An arginine projecting from a helix lay at the center of the site on this target, an Rrf2 family protein from Actinomycetota. Further basic residues and a glycine-rich loop lay nearby.

Target sequence: MATPTNTRFAVAVHVLTYLASCAAAGRTTPVSSDELAASTAVNPVHVRKVLGPLRTAGLVRSRPGAHGGWELAADPGVVNLAQVWQLLQGDDPVLGIHGPNPACPVGASIQGVLTDLDRRVAKAVLAELEGITLNDVLDDSGFDPADVAGLLP

Starting binder, a 92-residue helical miniprotein: PLYIEEGTEEYADVWVMRNDLASLVKRLEKARAEGDEELEEEVMEEFEEYMEDEEERELFEKTVEYFSQDPEYRELAEKFKRLYAIYEARRQ

In silico complex, binder last:
Amino acid sequence: MATPTNTRFAVAVHVLTYLASCAAAGRTTPVSSDELAASTAVNPVHVRKVLGPLRTAGLVRSRPGAHGGWELAADPGVVNLAQVWQLLQGDDPVLGIHGPNPACPVGASIQGVLTDLDRRVAKAVLAELEGITLNDVLDDSGFDPADVAGLLP
Amino acid sequence: PLYIEEGTEEYADVWVMRNDLASLVKRLEKARAEGDEELEEEVMEEFEEYMEDEEERELFEKTVEYFSQDPEYRELAEKFKRLYAIYEARRQ
């Protein structure tokens, strides 16, 4: 892996795209964690950990009941990938910064340098992602709504 | 008795957790009935992920308490308790 990126971001984009595709196909029933796990090849507990931040931000909604599950709660033409990245990355460093010894003069000095470098890389990532909406992801995937309709019940 | 207001995110949370746990229990029961040790290990590793996260563990406890009070789901909630007992035994 050349650049340390939170793998939760890719799973989040996948989940959002799946939910958006279901909505575009006219599906009215919530999507279970098991169905999302099958699509992402990530177990349901990991999918749920990705869904939490997305729900808190209002991008997805959970529905109660034995037949409950998840659905898209935001406009896929408005949601951009920088928004998603910030939710899943938070304040976590992109560069995987070690914990230098602060009692060492070099350790204390390099921590500030590495933190600044990480901030600059994170800014570049956000700038790139701000221009990409969830609809752009759908369009780039070559998705045919008729093909997704065959995945409904 | 634990009260959770319908229409809140907390209410949706316990239902999502209940559905996820029901799936885990069903898979565990299948694994044990068939002697499928690999599936059993997979199920228990997934449950361990819930228990290692403080917020998920707290939601698990709330979910078990909430559904233990409901006659319709009391038997299922007992299965969640047994799942937890298996997890605890594996840690010793």

All structures and binding effects described here were computed, and none was measured.

The first variant combined S23T and L59R. In the binder's first helix, S23 had hydrogen-bonded to target D34, while L59, in the third, had grazed the central arginine, R48. In this binder, the swaps did not appreciably alter predicted binding. T23 kept the hydrogen bond, and R59 approached target R48 and R55 with no evident net cost from the like charges. The starting design was retained.

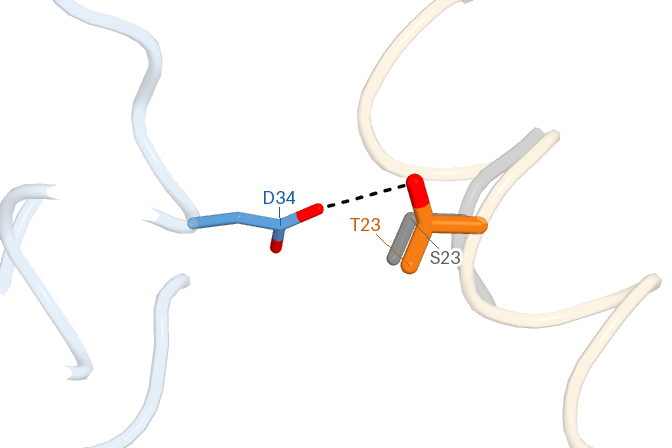
S23T beside target D34, with the old side chain in gray, the new one in orange and target residues in blue. In every panel, a dashed line is a polar contact in that particular model; the text follows the consensus of the predictions, so the two can differ.

W15N and D20L both changed the first helix. W15 had lain against the target loop at P64, G65 and A66, and D20 had formed a hydrogen bond with S33 and a salt bridge with R48. When the pair was introduced, predicted binding was greatly weakened. No reliable pose emerged, so the loss of ring packing and the loss of charge pairing remained only possible causes.

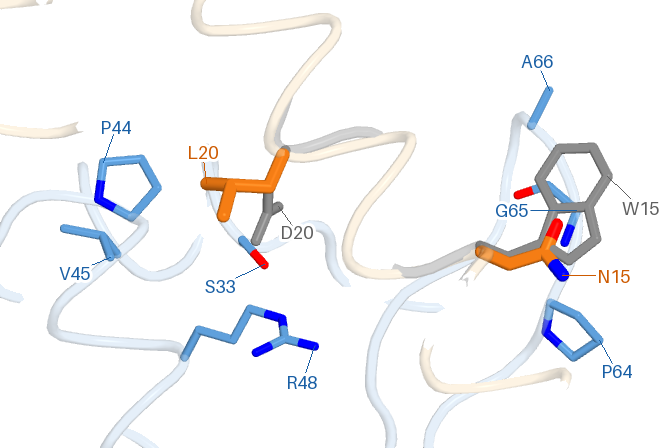
W15N and D20L laid onto the earlier pose, near target S33, R48 and P64 to A66.

W15N was next paired with Y50E, which replaced a second-helix tyrosine resting on target V45 and R48. This binder roughly matched the starting design in predicted binding and was not kept. N15 only brushed the loop, and binder Y11 lost contact with P64, but E50 formed a salt bridge with R48 that may have compensated. The tryptophan thus appeared dispensable in this combination.

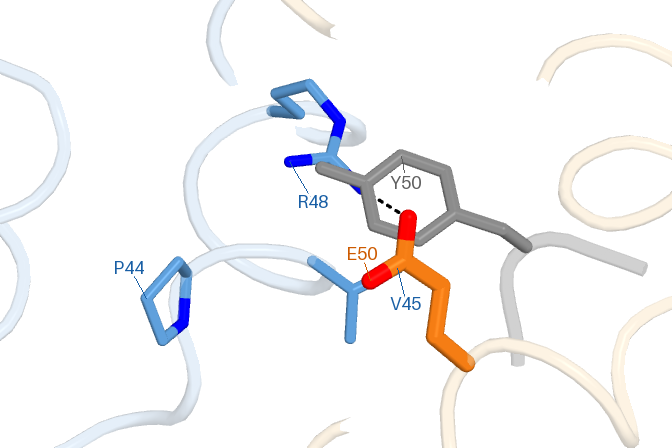
Y50E with target P44, V45 and R48.

D20F and E49H replaced the aspartate that bound target S33 and R48, and a second-helix glutamate that touched V45 and hydrogen-bonded to H46. The variant's computed binding was judged worse. Its pose was uncertain, although removing acids opposite a basic surface was a plausible cause.

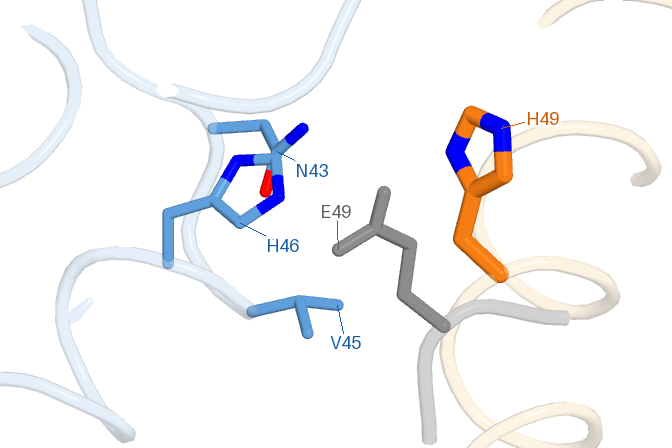
E49H with target N43, V45 and H46.

Y11F removed the hydroxyl from a first-helix ring lying on target P64, and E56D shortened a third-helix acid paired with R48. Together they had essentially no effect on predicted binding and were set aside. F11 still met P64, and D56 paired with both R48 and K49, suggesting that the useful chemistry had been preserved.

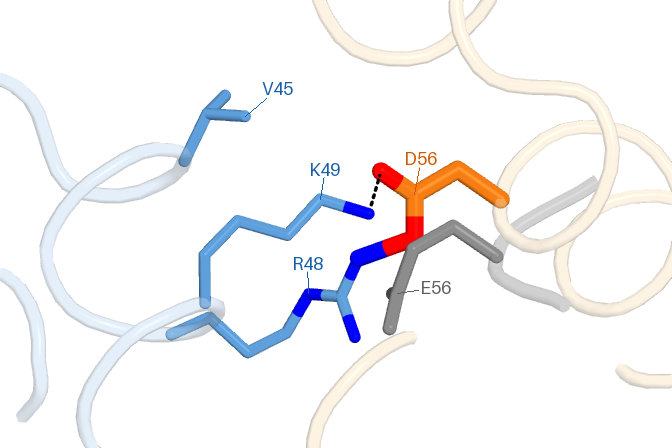
E56D with target V45, R48 and K49.

A12T enlarged a first-helix residue against the target strand at S62, while D53Q neutralized a loop aspartate paired with target K49. In this binder, the swaps left predicted binding about the same, and neither was adopted. T12 hydrogen-bonded to R55 and S62, perhaps offsetting the salt bridge lost as Q53 merely rested against K49.

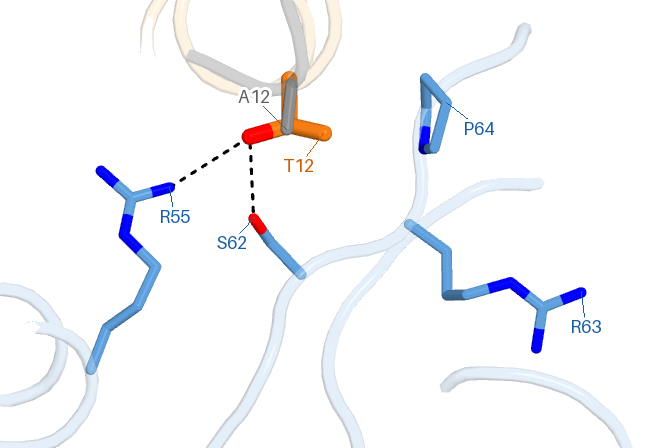
A12T with target R55, S62, R63 and P64.

Y11M and L59F replaced the ring on target P64 and the leucine at the edge of R48. With both introduced, predicted binding was weakened. M11 scarcely reached P64, F59 remained peripheral, and binder V16 lost its contact with R48. A flexible chain may have covered the proline less well than a ring, although its effect was not isolated.

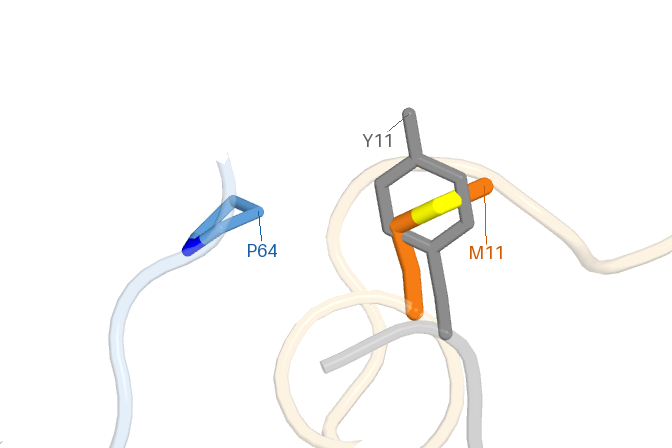
Y11M beside target P64.

E9D shortened a first-helix glutamate that had only skimmed target R55, and V43A trimmed a second-helix valine with no lasting target contact. This binder was predicted to outperform the starting design and became the best design so far. D9 lay against R55 and formed a salt bridge, while A43 stayed clear of the target. The shorter acid probably placed its charge better, though an indirect contribution from V43A could not be excluded.

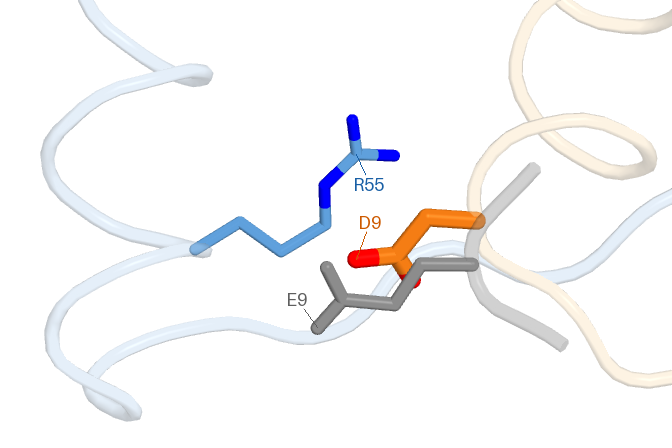
E9D beside target R55.

Y11R and A12V changed the tyrosine on target P64 and an alanine now in light contact with R55, S62 and P64. The variant's computed binding was judged far worse. V12 settled against S62 and P64, but R11 found no stable partner. Exchanging a ring for a positive charge near a basic surface was the likelier liability.

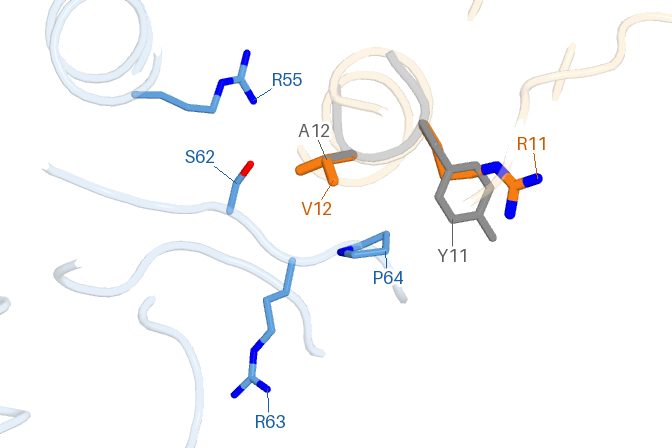
A12V and Y11R with target R55, S62, R63 and P64.

D20W replaced an aspartate that now hydrogen-bonded to target S33 but sat near the like-charged D34. It came with Y73H, at a fourth-helix residue grazing A66. The swaps had little effect on predicted binding and were not retained. W20 rested on target P44, and H73 made no consistent contact. Position 20 therefore did not strictly need an acid, perhaps because new packing could replace its polar contacts.

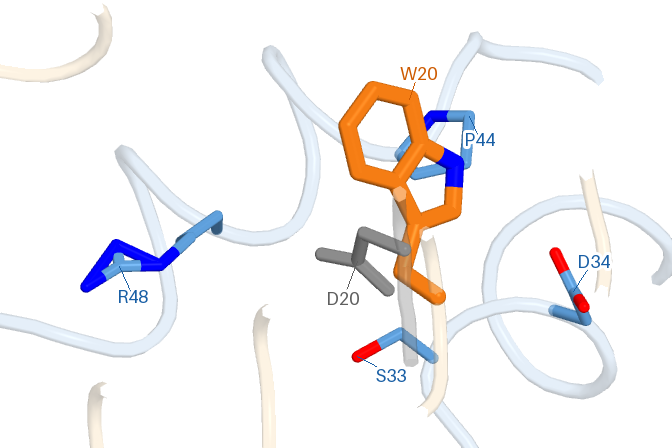
D20W with target S33, D34, P44 and R48.

A12D placed an acid where alanine had lightly touched target R55, S62 and P64. E49D shortened a glutamate that lay on V45 and hydrogen-bonded to N43 and H46. In this binder, the pair boosted predicted binding, and both swaps were carried forward. D12 hydrogen-bonded to S62 and fitted against P64, while D49 kept the N43 and V45 contacts but lost H46. The new contacts pointed to D12, although threonine had made similar ones without a net gain.

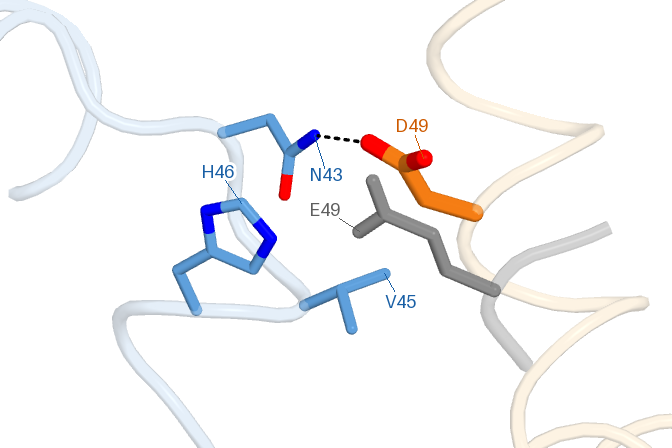
E49D with target N43, V45 and H46.

D20R and Y50R replaced an aspartate by then only loosely touching target S33, D34, P44 and R48, and the tyrosine on V45. When they were introduced into the best design so far, predicted binding fell sharply. No dependable pose was obtained, but repulsion between the added arginines and R48 was a reasonable inference.

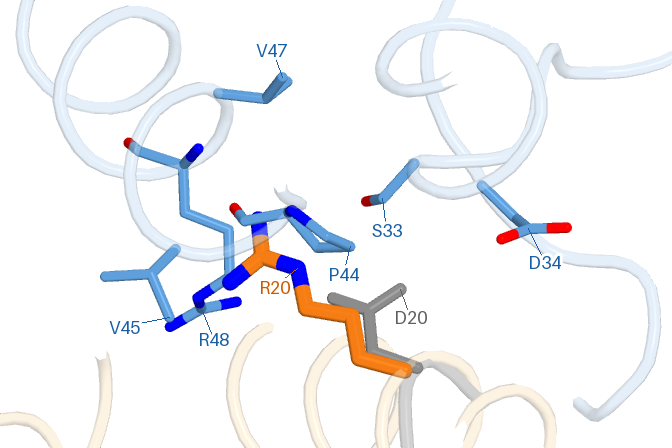
D20R laid onto the earlier pose, near target S33, D34, P44 and R48.

D49H and E56R removed the acid contacting target N43 and V45 and the acid paired with R48. This binder was predicted to fall far short of the best design so far. H49 hardly met V45, R56 made only glancing contact with R48 and K49, and binder D9 lost its salt bridge to R55. The charge reversal at position 56 may have displaced the wider interface, though H49 could also have contributed.

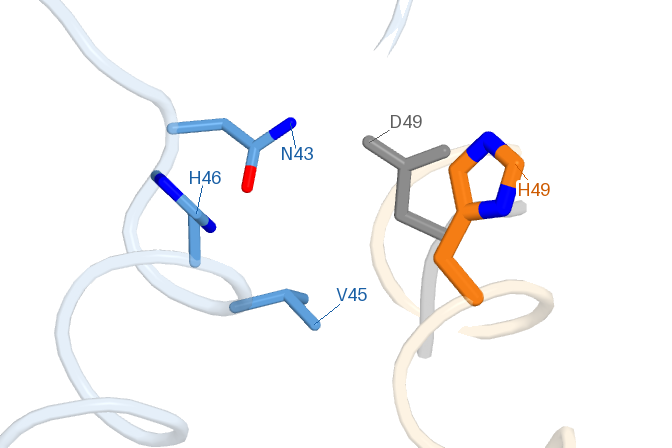
D49H with target N43, V45 and H46.

V16N changed a first-helix valine lying against target R48 and W70, and D49F replaced the aspartate on N43 and V45. The variant's computed binding was judged better, making it the best design so far. N16 hydrogen-bonded to the backbone of target G69, and F49 lay against N43. An amide plausibly suited the exposed backbone of the glycine-rich loop, and position 49 evidently could do without a charge, but the gain could not be assigned to either swap.

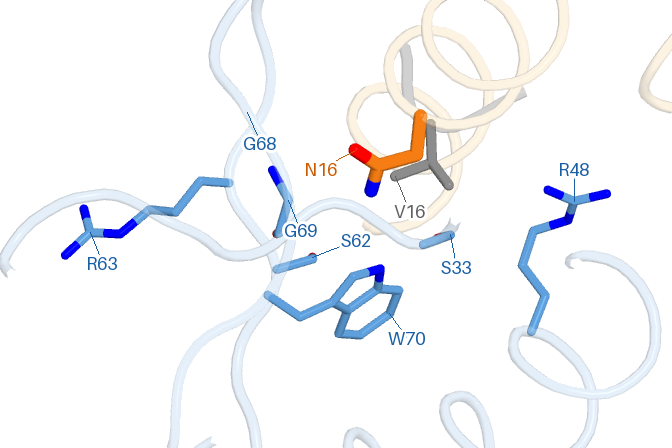
V16N with target R48, G68, G69 and W70 and their neighbors.

N19F replaced a first-helix asparagine that hydrogen-bonded to the backbone of target G65 and touched A66, while E55D shortened a third-helix acid paired with K49. The swaps greatly weakened predicted binding and were discarded. D55 kept its salt bridge, whereas F19 could not make the hydrogen bond and only brushed A66, making loss of the amide the more likely cause.

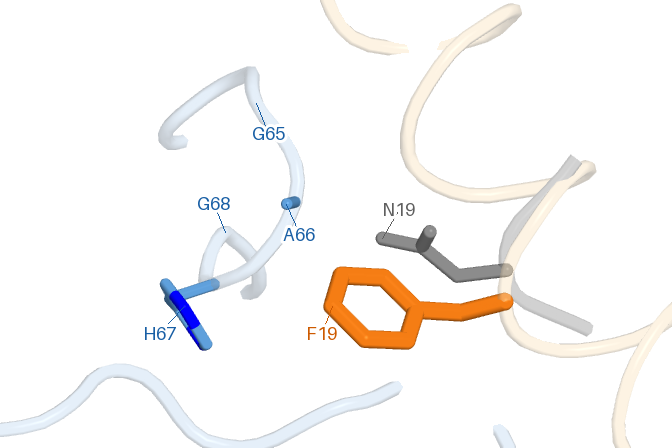
N19F with target G65, A66, H67 and G68.

The best design overall carried E9D, A12D, V16N, V43A and E49F, the last reached by way of aspartate. It was predicted to bind far better than the starting design, with a confidently modelled interface.

Final sequence: PLYIEEGTDEYDDVWNMRNDLASLVKRLEKARAEGDEELEEEAMEEFEFYMEDEEERELFEKTVEYFSQDPEYRELAEKFKRLYAIYEARRQ

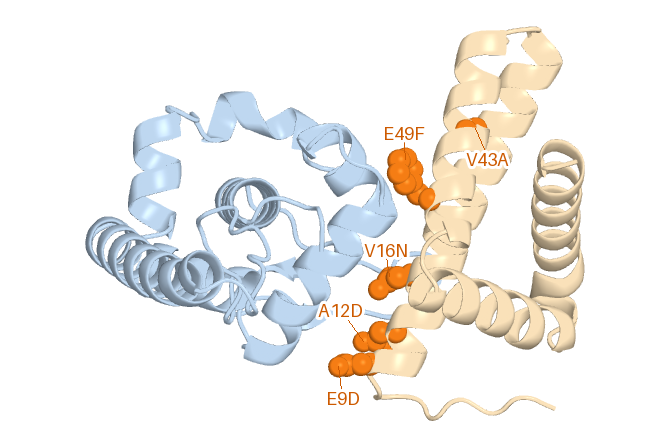
The final complex, with the target in pale blue, the binder in pale orange and side chains that differ from the start as orange spheres.

The predictions favored a binder that met the target's basic residues with acids: D9 and D13 at R55, D20 and E56 at R48, and D53 and E55 at K49. Along the target's strand and loop, they favored small polar side chains, with D12 bonding to S62, and N16 and N19 to the glycine backbones. Aromatic rings at binder positions 11 and 15 covered P64, and those at 49 and 50 covered N43 and V45, although positions 15, 20, 50 and 53 accepted other chemistry in some combinations. The changes to avoid, each seen only alongside another swap, were arginine at 11 or 56, arginines at 20 and 50 together, methionine at 11, histidine at 49, leucine or phenylalanine at 20, and a ring in place of the amide at 19.